A protein surface that mixes exposed hydrocarbon with charges of both signs poses an awkward chemical problem: a binder must cover the nonpolar patches while compensating every polar group it takes away from water. The site considered here, on a bacterial GIY-YIG domain-containing protein, was of this kind. Helices, strands and loops brought leucine, proline and aromatic side chains together with aspartates, lysines and arginines. The binder was a nanobody, numbered here sequentially along its chain rather than by an antibody scheme, as was the target.

The target sequence was: MCNRHAFDFDADKAYEDQLVSVLDASPNHPLTAPEAPQQPGIYVLFRKGLPVYVGQAVKLRGRLSDHRKKIENRQGISAGEVTCRFLTIRTMWEVARAEAALIQRYKPDWNGIPGFSMHIPGIGRLGKPGYVNEWDKRFPPRKK

The starting nanobody was: EVQLVESGGGLVQAGGSLRLSCVASGITISNDPLAWYRQPPGNERDWVATISGSDPDYADSVKGRFTVSRDNAKNTLYLQMNSLEPEDTATYYCWDNTERIWGQGTLVTVSS

In silico complex, binder last:
């Protein structure tokens, strides 16, 4: 191995740092009124000021509305305690890189919870009697 | 190597003020989400304040009395505590969300 020709710049770290800096400078919106455009991009959900979910969307406004619905009417959490930041990004393959960088940086707890992050086909069998996904266990639906 | 060290705790009379510091070493905290928690004697650790990006957030019980801030040049997180009450008595811990580490804690005792 010839180290005398090595360049040791960490491009992934530099990208991550710049992306996080831009996100931190962007407005923090309540999830109940996110004011997001209907454009592609990435977003982060915050609870008690800490990042809890990182996601991507083809249409930010619609996606954030879906997340609001997943939080509403649940015990142990209120949609009013969740905020979001988002950045528009022109192409979906750039969005995927940005999402991965933010996941690496924030290590958001909700990204690994079945039932909240469920765009993955085939995860669990819905409709089985007695099945309760992990999101429902953590924040049970509110009874009327 | 990587650690957070809180300081500034002590005994203070009700109505008084203290400023806590949390100095990071072995890491740079300038982009990290950072938080203060406190553990009252005999109780669970409770969230106090968070700073992430430009907007701090506070527990209702401390809002208006406590101010969280950071000084990136000194790699330090601060908690300014004003109008202290006996109910604020606790060991205060800082938390770096990216590194997933706690400081050792600093004791604050508020006497009436």
């Amino acid at each position: 191995m010839c180290n005398r020709h090595a360049f040791d710049f960490d491009a992934d770290k530099a990208y991550e740092d710049q992306l996080v800096s831009v996100l931190d400078a962007s407005p923090n919106h309540p999830l109940t009124a996110p004011e997001a455009p209907q454009q592609p991009g990435i977003y982060v959900l915050f609870r008690k000021g800490l990042p809890v979910y990182v996601g991507q969307a083809v249409k930010l406004r619609g996606r954030l509305s879906d997340h609001r619905k997943k939080i509403e009417n649940r015990q142990g959490i209120s949609a009013g305690e969740v905020t979001c930041r988002f950045l528009t990004i022109r192409t979906m393959w750039e969005v995927a890189r940005a999402e991965a960088a933010l996941i690496q940086r924030y290590k958001p707890d909700w990204n690994g919870i079945p039932g909240f992050s469920m765009h993955i086909p085939g995860i669990g069998r819905l409709g089985k009697p007695g099945y309760v996904n992990e999101w429902d266990k953590r924040f049970p639906p509110r009874k009327k | 190597e990587v650690q957070l060290v809180e300081s500034g705790g002590g005994l203070v009379q009700a109505g008084g003020s203290l400023r806590l510091s949390c100095v990071a070493s072995g890491i740079t905290i300038s982009n990290d989400p950072l938080a203060w928690y406190r553990q009252p004697p005999g109780n669970e650790r409770d969230w106090v304040a968070t700073i992430s990006g430009s907007d701090p957030d506070y527990a209702d019980s401390v809002k208006g009395r406590f101010t969280v801030s950071r000084d990136n040049a000194k790699n330090t997180l601060y908690l300014q505590m004003n109008s202290l009450e006996p109910e604020d008595t606790a060991t205060y811990y800082c938390w770096d969300n990216t590194e997933r580490i706690w400081g050792q804690g600093t004791l604050v005792t508020v006497s009436s």

All structures were predicted, and every effect was obtained by comparing computed interface scores, with nothing measured. Initially, the binder's CDR1 loop lay against target V20, P51, R105 and Y106. CDR2 met target K48 to L50 and R85, assisted by framework W47, while CDR3 reached target L50 and the stretch from R105 to D109. Each candidate was made from, and compared with, the working design, the best found up to that point.

The first candidate carried P33→I in CDR1, where the binder's proline rested against target P51 and Y106. It scored below the starting design and was set aside. The variant could not be placed with confidence, so its contacts were unknown. Isoleucine preserves nonpolar character, which suggested that the shape of the proline ring, or its restraint on the backbone, mattered.

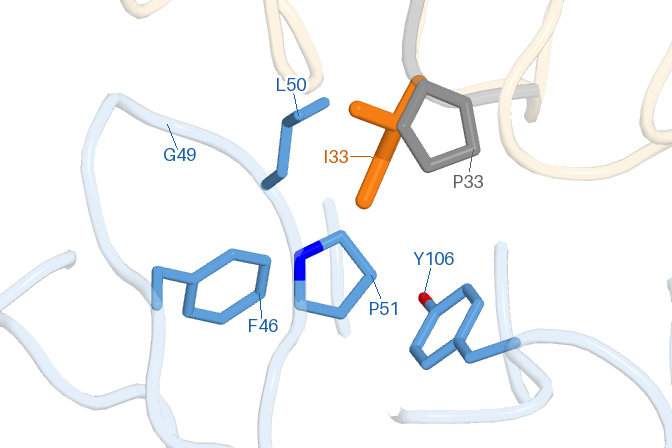
The P33→I substitution near target F46, G49, L50, P51 and Y106, with the old side chain gray, the new one orange and target residues blue, as in all close-ups. The close-ups each come from a single predicted structure, whose polar contacts are dashed; the text goes by what most predictions agree on, which may be fewer bonds.

In CDR2, D55→S replaced an aspartate that formed a salt bridge with target R85. The modelled interface improved, and this became the working design. The serine only grazed target N28 and R85, so new contacts did not explain the gain. An exposed salt bridge can be worth little, and removing a carboxylate may have eased repulsion from the acidic target D24.

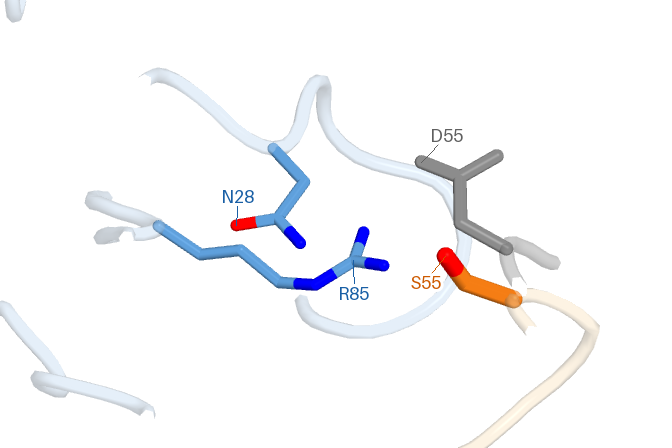
The D55→S substitution with target N28 and R85.

The substitution N97→T altered a CDR3 asparagine lying against target L50. This candidate scored far below the working design, and no reliable binding arrangement emerged. Threonine is similar in size but branches directly beside the backbone, which this position may have accommodated poorly.

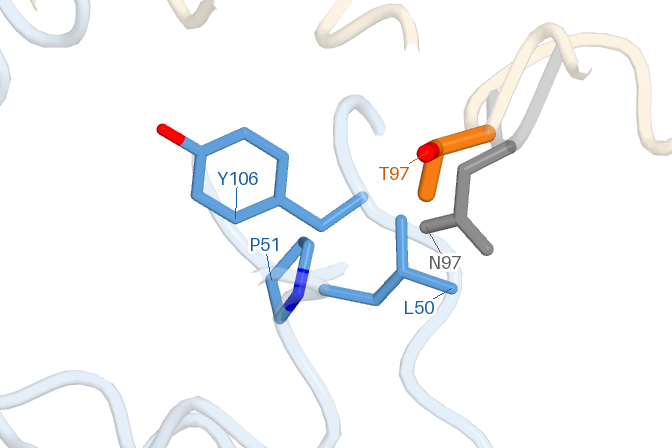
The N97→T substitution beside target L50, P51 and Y106.

With P33→E, a carboxylate took the place of the ring that met target P51 and Y106. The change was predicted to destabilize the complex severely, and the binder's placement was uncertain. Glutamate probably added the cost of bringing a charge against a nonpolar patch to that of losing the proline.

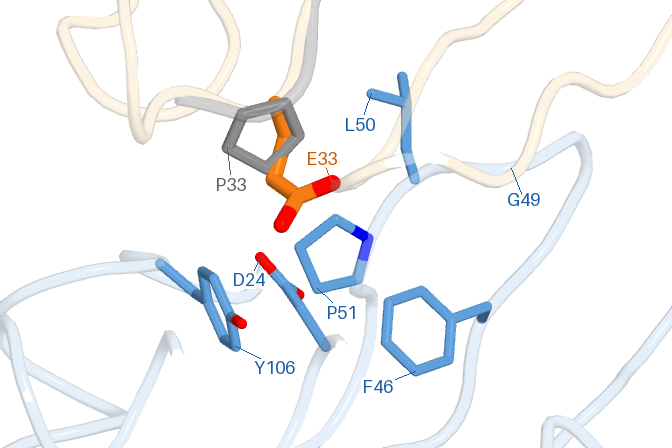
The P33→E variant laid onto the earlier design's pose, with target D24, F46, G49, L50, P51 and Y106.

The pair G53→S/N97→L changed a CDR2 glycine at the fringe of target D24 and the CDR3 asparagine next to target L50. Much weaker binding was predicted, and the pair was discarded. Without a trustworthy structure or either substitution alone, the loss could not be assigned, although offering one leucine to another had evidently not been enough.

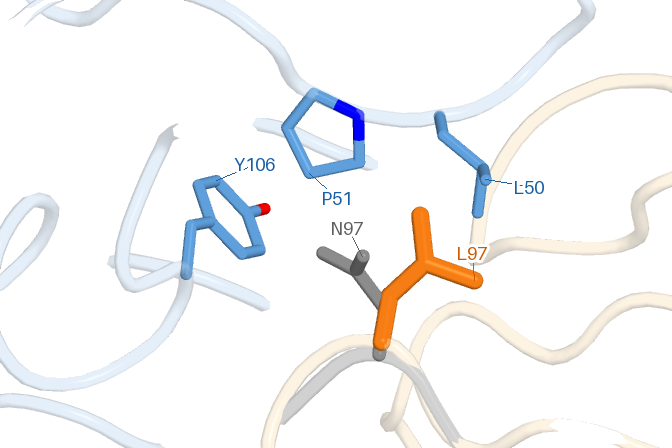
The N97→L substitution, with the variant laid onto the earlier design's pose, near target L50, P51 and Y106.

Further along CDR3, R100→P exchanged an arginine that lay against target K107, hydrogen-bonded to its backbone and formed a salt bridge with target D109. The modelled interface deteriorated sharply, leaving no dependable geometry to inspect. Proline can supply neither a charge nor a hydrogen-bond donor, and it may also have distorted the loop.

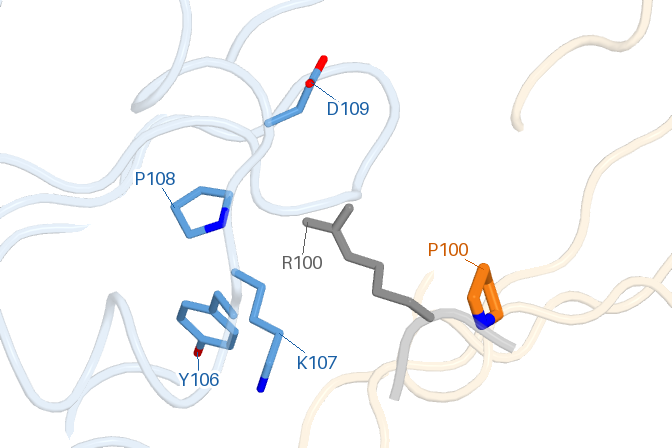
The R100→P substitution with target Y106, K107, P108 and D109.

The next candidate, S52→L, enlarged a CDR2 serine that made only marginal contact with target D24, F46, G49 and R85. It was predicted to bind more tightly and was carried forward. The leucine settled against target D24, F46 and R85, apparently filling space that serine had left open beside the aromatic ring.

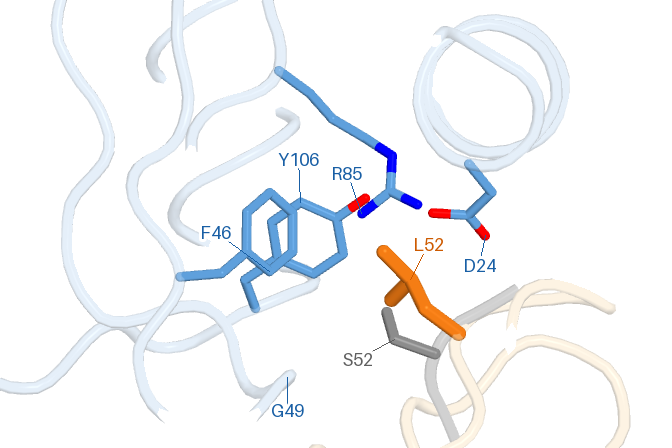
The S52→L substitution among target D24, F46, G49, R85 and Y106.

Also in CDR2, D57→S shortened an aspartate that touched target G49 and hydrogen-bonded to its backbone. The candidate scored far above the working design and replaced it. Serine scarcely reached G49, but contacts appeared elsewhere: binder N31 met target V20, binder L52 met target Y106, and the backbone of binder G53 hydrogen-bonded to target D24. A smaller, uncharged residue seemed to let the binder seat itself better across the site.

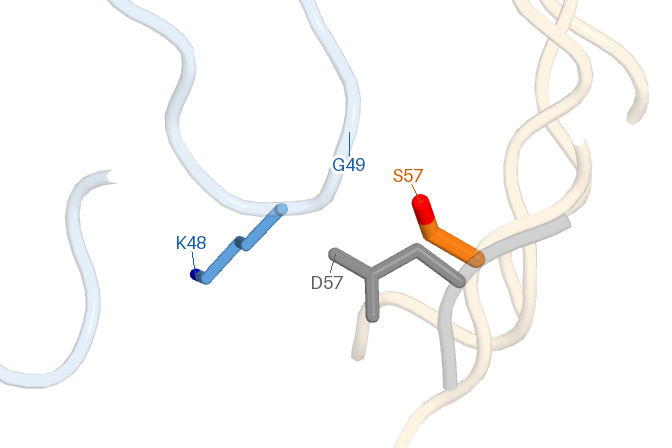
The D57→S substitution beside target K48 and G49.

The substitution T50→H put an imidazole where a CDR2 threonine hydrogen-bonded to the backbone of target K48 and fitted against G49 and L50. It was predicted to destabilize the complex greatly, and the model gave no credible placement. The larger ring probably could not reproduce the hydroxyl's bond so close to the target loop.

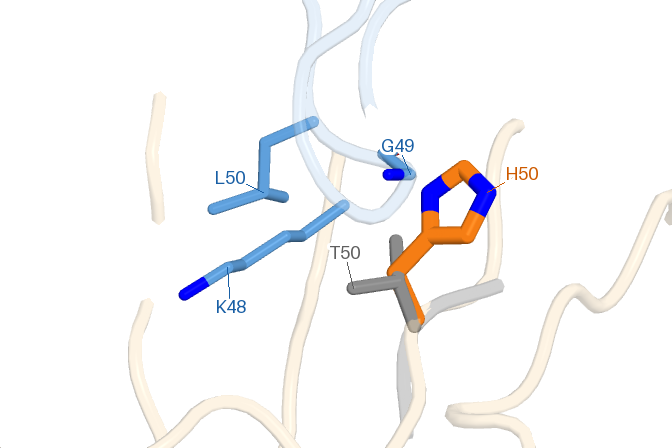
The T50→H substitution with target K48, G49 and L50.

Lysines entered both CDR2 and CDR3 in G53→K/N97→K. The glycine had bonded through its backbone to target D24, while the asparagine touched target L50 and bonded to the backbone of target Y106. The modelled interface improved, and both substitutions were retained. Binder K53 kept the backbone bond, lay along target V20 and D24, and hydrogen-bonded to target S21. Binder K97 kept the asparagine's contacts, adding a bond to the target K107 backbone and a salt bridge with D109. Binder N31 also came against target R105. Either lysine could plausibly have accounted for the gain.

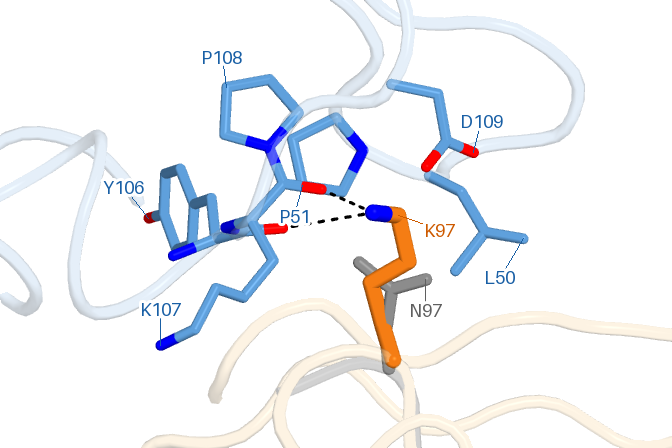
The N97→K substitution with target L50, P51, Y106, K107, P108 and D109.

The reversion K97→N then withdrew the lysine that reached target L50, Y106, K107 and D109. It scored about level with the working design, which therefore kept K97. Asparagine still touched L50 and bonded to the Y106 backbone, but lost the links to K107 and D109. Those links thus appeared dispensable, pointing to binder K53 as the main source of the preceding gain.

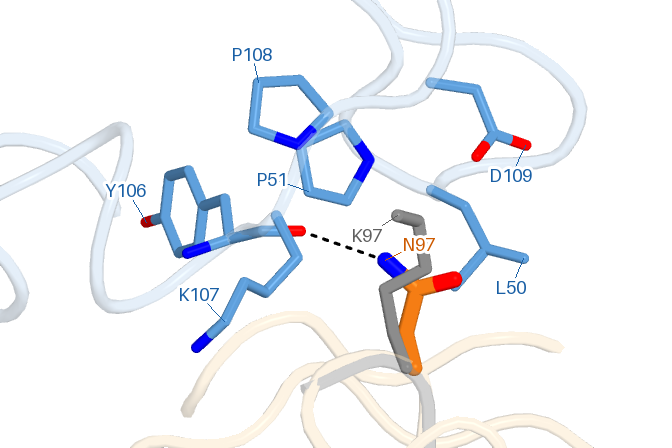
The K97→N substitution with target L50, P51, Y106, K107, P108 and D109.

In this altered background, P33→I was examined again, with the proline still resting on target P51 and Y106. Predicted binding was much weaker. Isoleucine touched the same residues, but binder N31 lost its hydrogen bond to target D17, binder D32 its salt bridge with target R105, and binder L52 its contact with target D24. The proline's role therefore seemed to include holding its neighbours in position.

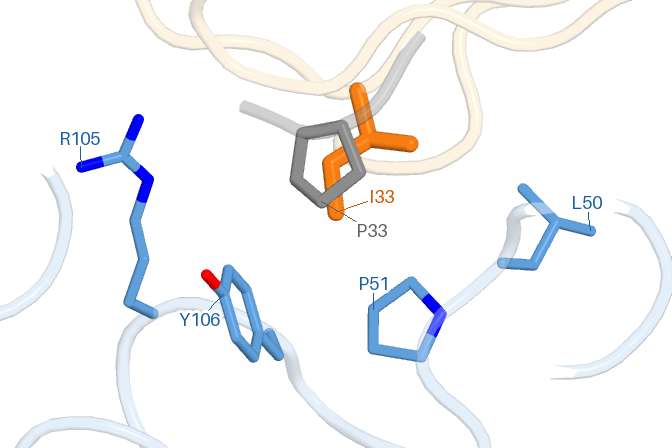
The P33→I substitution with target L50, P51, R105 and Y106.

The substitution S54→Q lengthened a CDR2 serine that hydrogen-bonded to target D24 through both backbone and side chain. The modelled interface was essentially unchanged in quality, and serine was kept. Glutamine preserved only the backbone bond, suggesting that the hydroxyl contributed little.

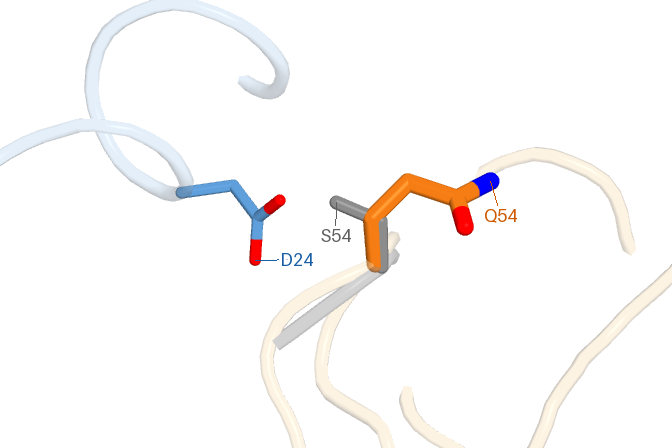
The S54→Q substitution beside target D24.

With P33→Q, a neutral amide replaced the ring facing target P51 and Y106. The candidate fell far below the working design. Glutamine touched P51 and bonded to the Y106 backbone, while binder L52 gained contact with target P51 and binder S55 a hydrogen bond to target R85. However, binder N31 lost target D17 and R105, and binder D32 again lost its salt bridge. As with isoleucine, disturbance of CDR1 probably outweighed anything gained.

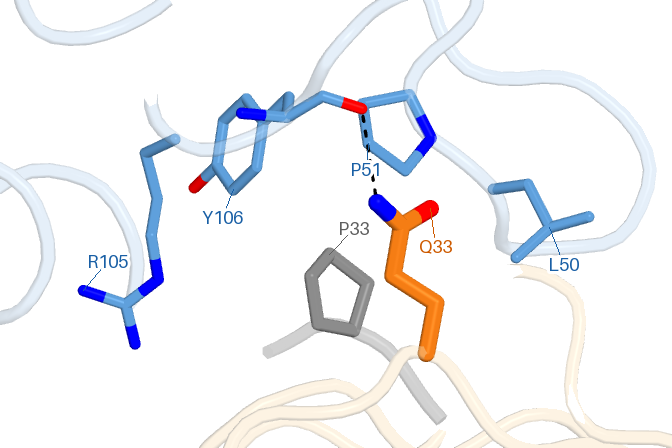
The P33→Q substitution with target L50, P51, R105 and Y106.

Another candidate combined N31→H/T50→E. The CDR1 asparagine bonded to target D17 and lay against V20 and R105, while the CDR2 threonine held the target loop from K48 to L50. The modelled interface deteriorated greatly, and the binder's position was left in doubt. Neither substitution could be blamed individually, although glutamate, like histidine before it, was larger than threonine and lacked its hydroxyl.

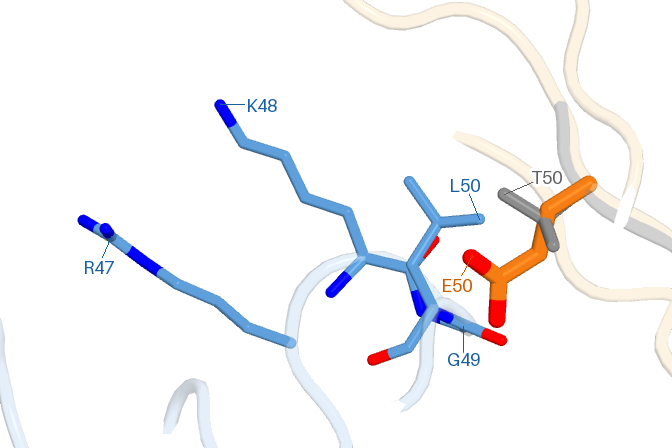
The T50→E substitution, with the variant laid onto the earlier design's pose, near target R47, K48, G49 and L50.

The isomeric exchange L52→I moved the branch point of a side chain nestled among target D24, F46, R85 and Y106. It was predicted to destabilize the complex substantially. Isoleucine contacted target P51 in place of R85. Binder K53 gained packing against target S21 but lost its backbone bond to D24, and binder N31 parted from target R105. Branching nearer the backbone may have shifted the loop, implying that shape mattered as well as hydrophobicity.

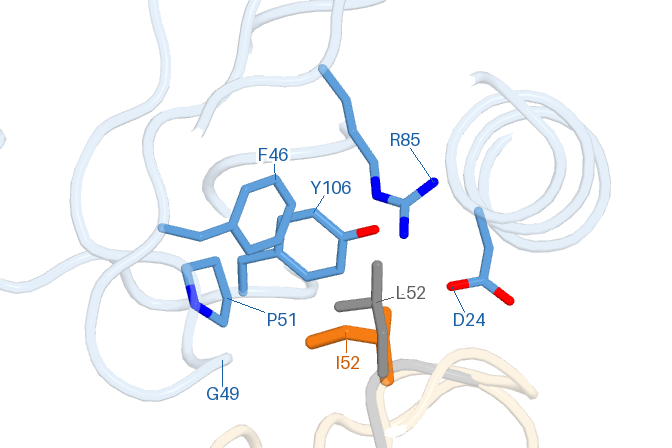
The L52→I substitution among target D24, F46, G49, P51, R85 and Y106.

The substitution S57→P introduced a ring where the CDR2 serine lightly brushed target G49. This candidate scored far below the working design. Proline pressed more closely against G49, but binder L52 lost target D24 and R85, and binder N31 lost target R105. As with aspartate, closer contact here accompanied poorer contact elsewhere, perhaps because it held the binder slightly out of position.

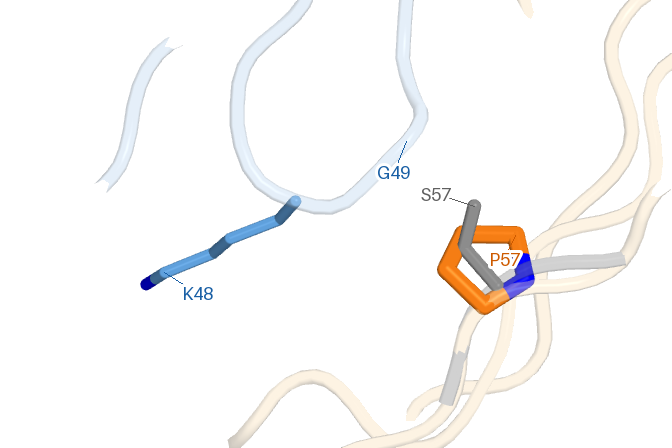
The S57→P substitution beside target K48 and G49.

The best design overall carried S52→L/G53→K/D55→S/D57→S/N97→K. It scored far above the starting nanobody, and its interface was predicted with confidence.

Its sequence was: EVQLVESGGGLVQAGGSLRLSCVASGITISNDPLAWYRQPPGNERDWVATILKSSPSYADSVKGRFTVSRDNAKNTLYLQMNSLEPEDTATYYCWDKTERIWGQGTLVTVSS

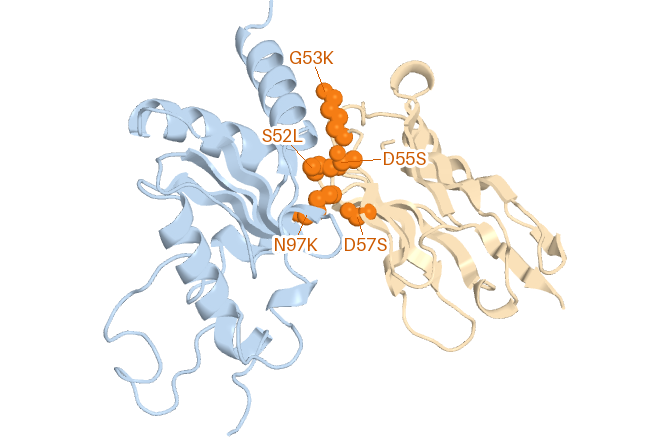
The whole final complex, with the target pale blue, the binder pale orange and side chains that differ from the start as orange spheres.

The predictions favored a CDR2 fitted closely around target D24 and F46. Leucine suited binder position 52 better than serine or isoleucine, and lysine at 53 appeared to help by lying along the helix bearing target V20, S21 and D24. In the final model, the backbones of binder residues 53 to 55 bonded to D24, as did the S55 side chain. Position 54 tolerated serine or glutamine, while small, neutral serine was preferred to aspartate at both 55 and 57.

Elsewhere, the predictions favored preserving binder P33 against target P51 and Y106, where it seemed to position N31 for target D17 and D32 for target R105. They also favored the compact T50, which joined binder W47 in bonding to the target K48 backbone, and R100, which reached target K107 and D109. Position 97 accepted asparagine or lysine, both able to touch target L50 and donate a bond to the Y106 backbone. The changes to avoid, on this computed evidence, were replacement of P33, bulk at 50, branching beside the backbone at 52 or 97, and proline at 57 or 100.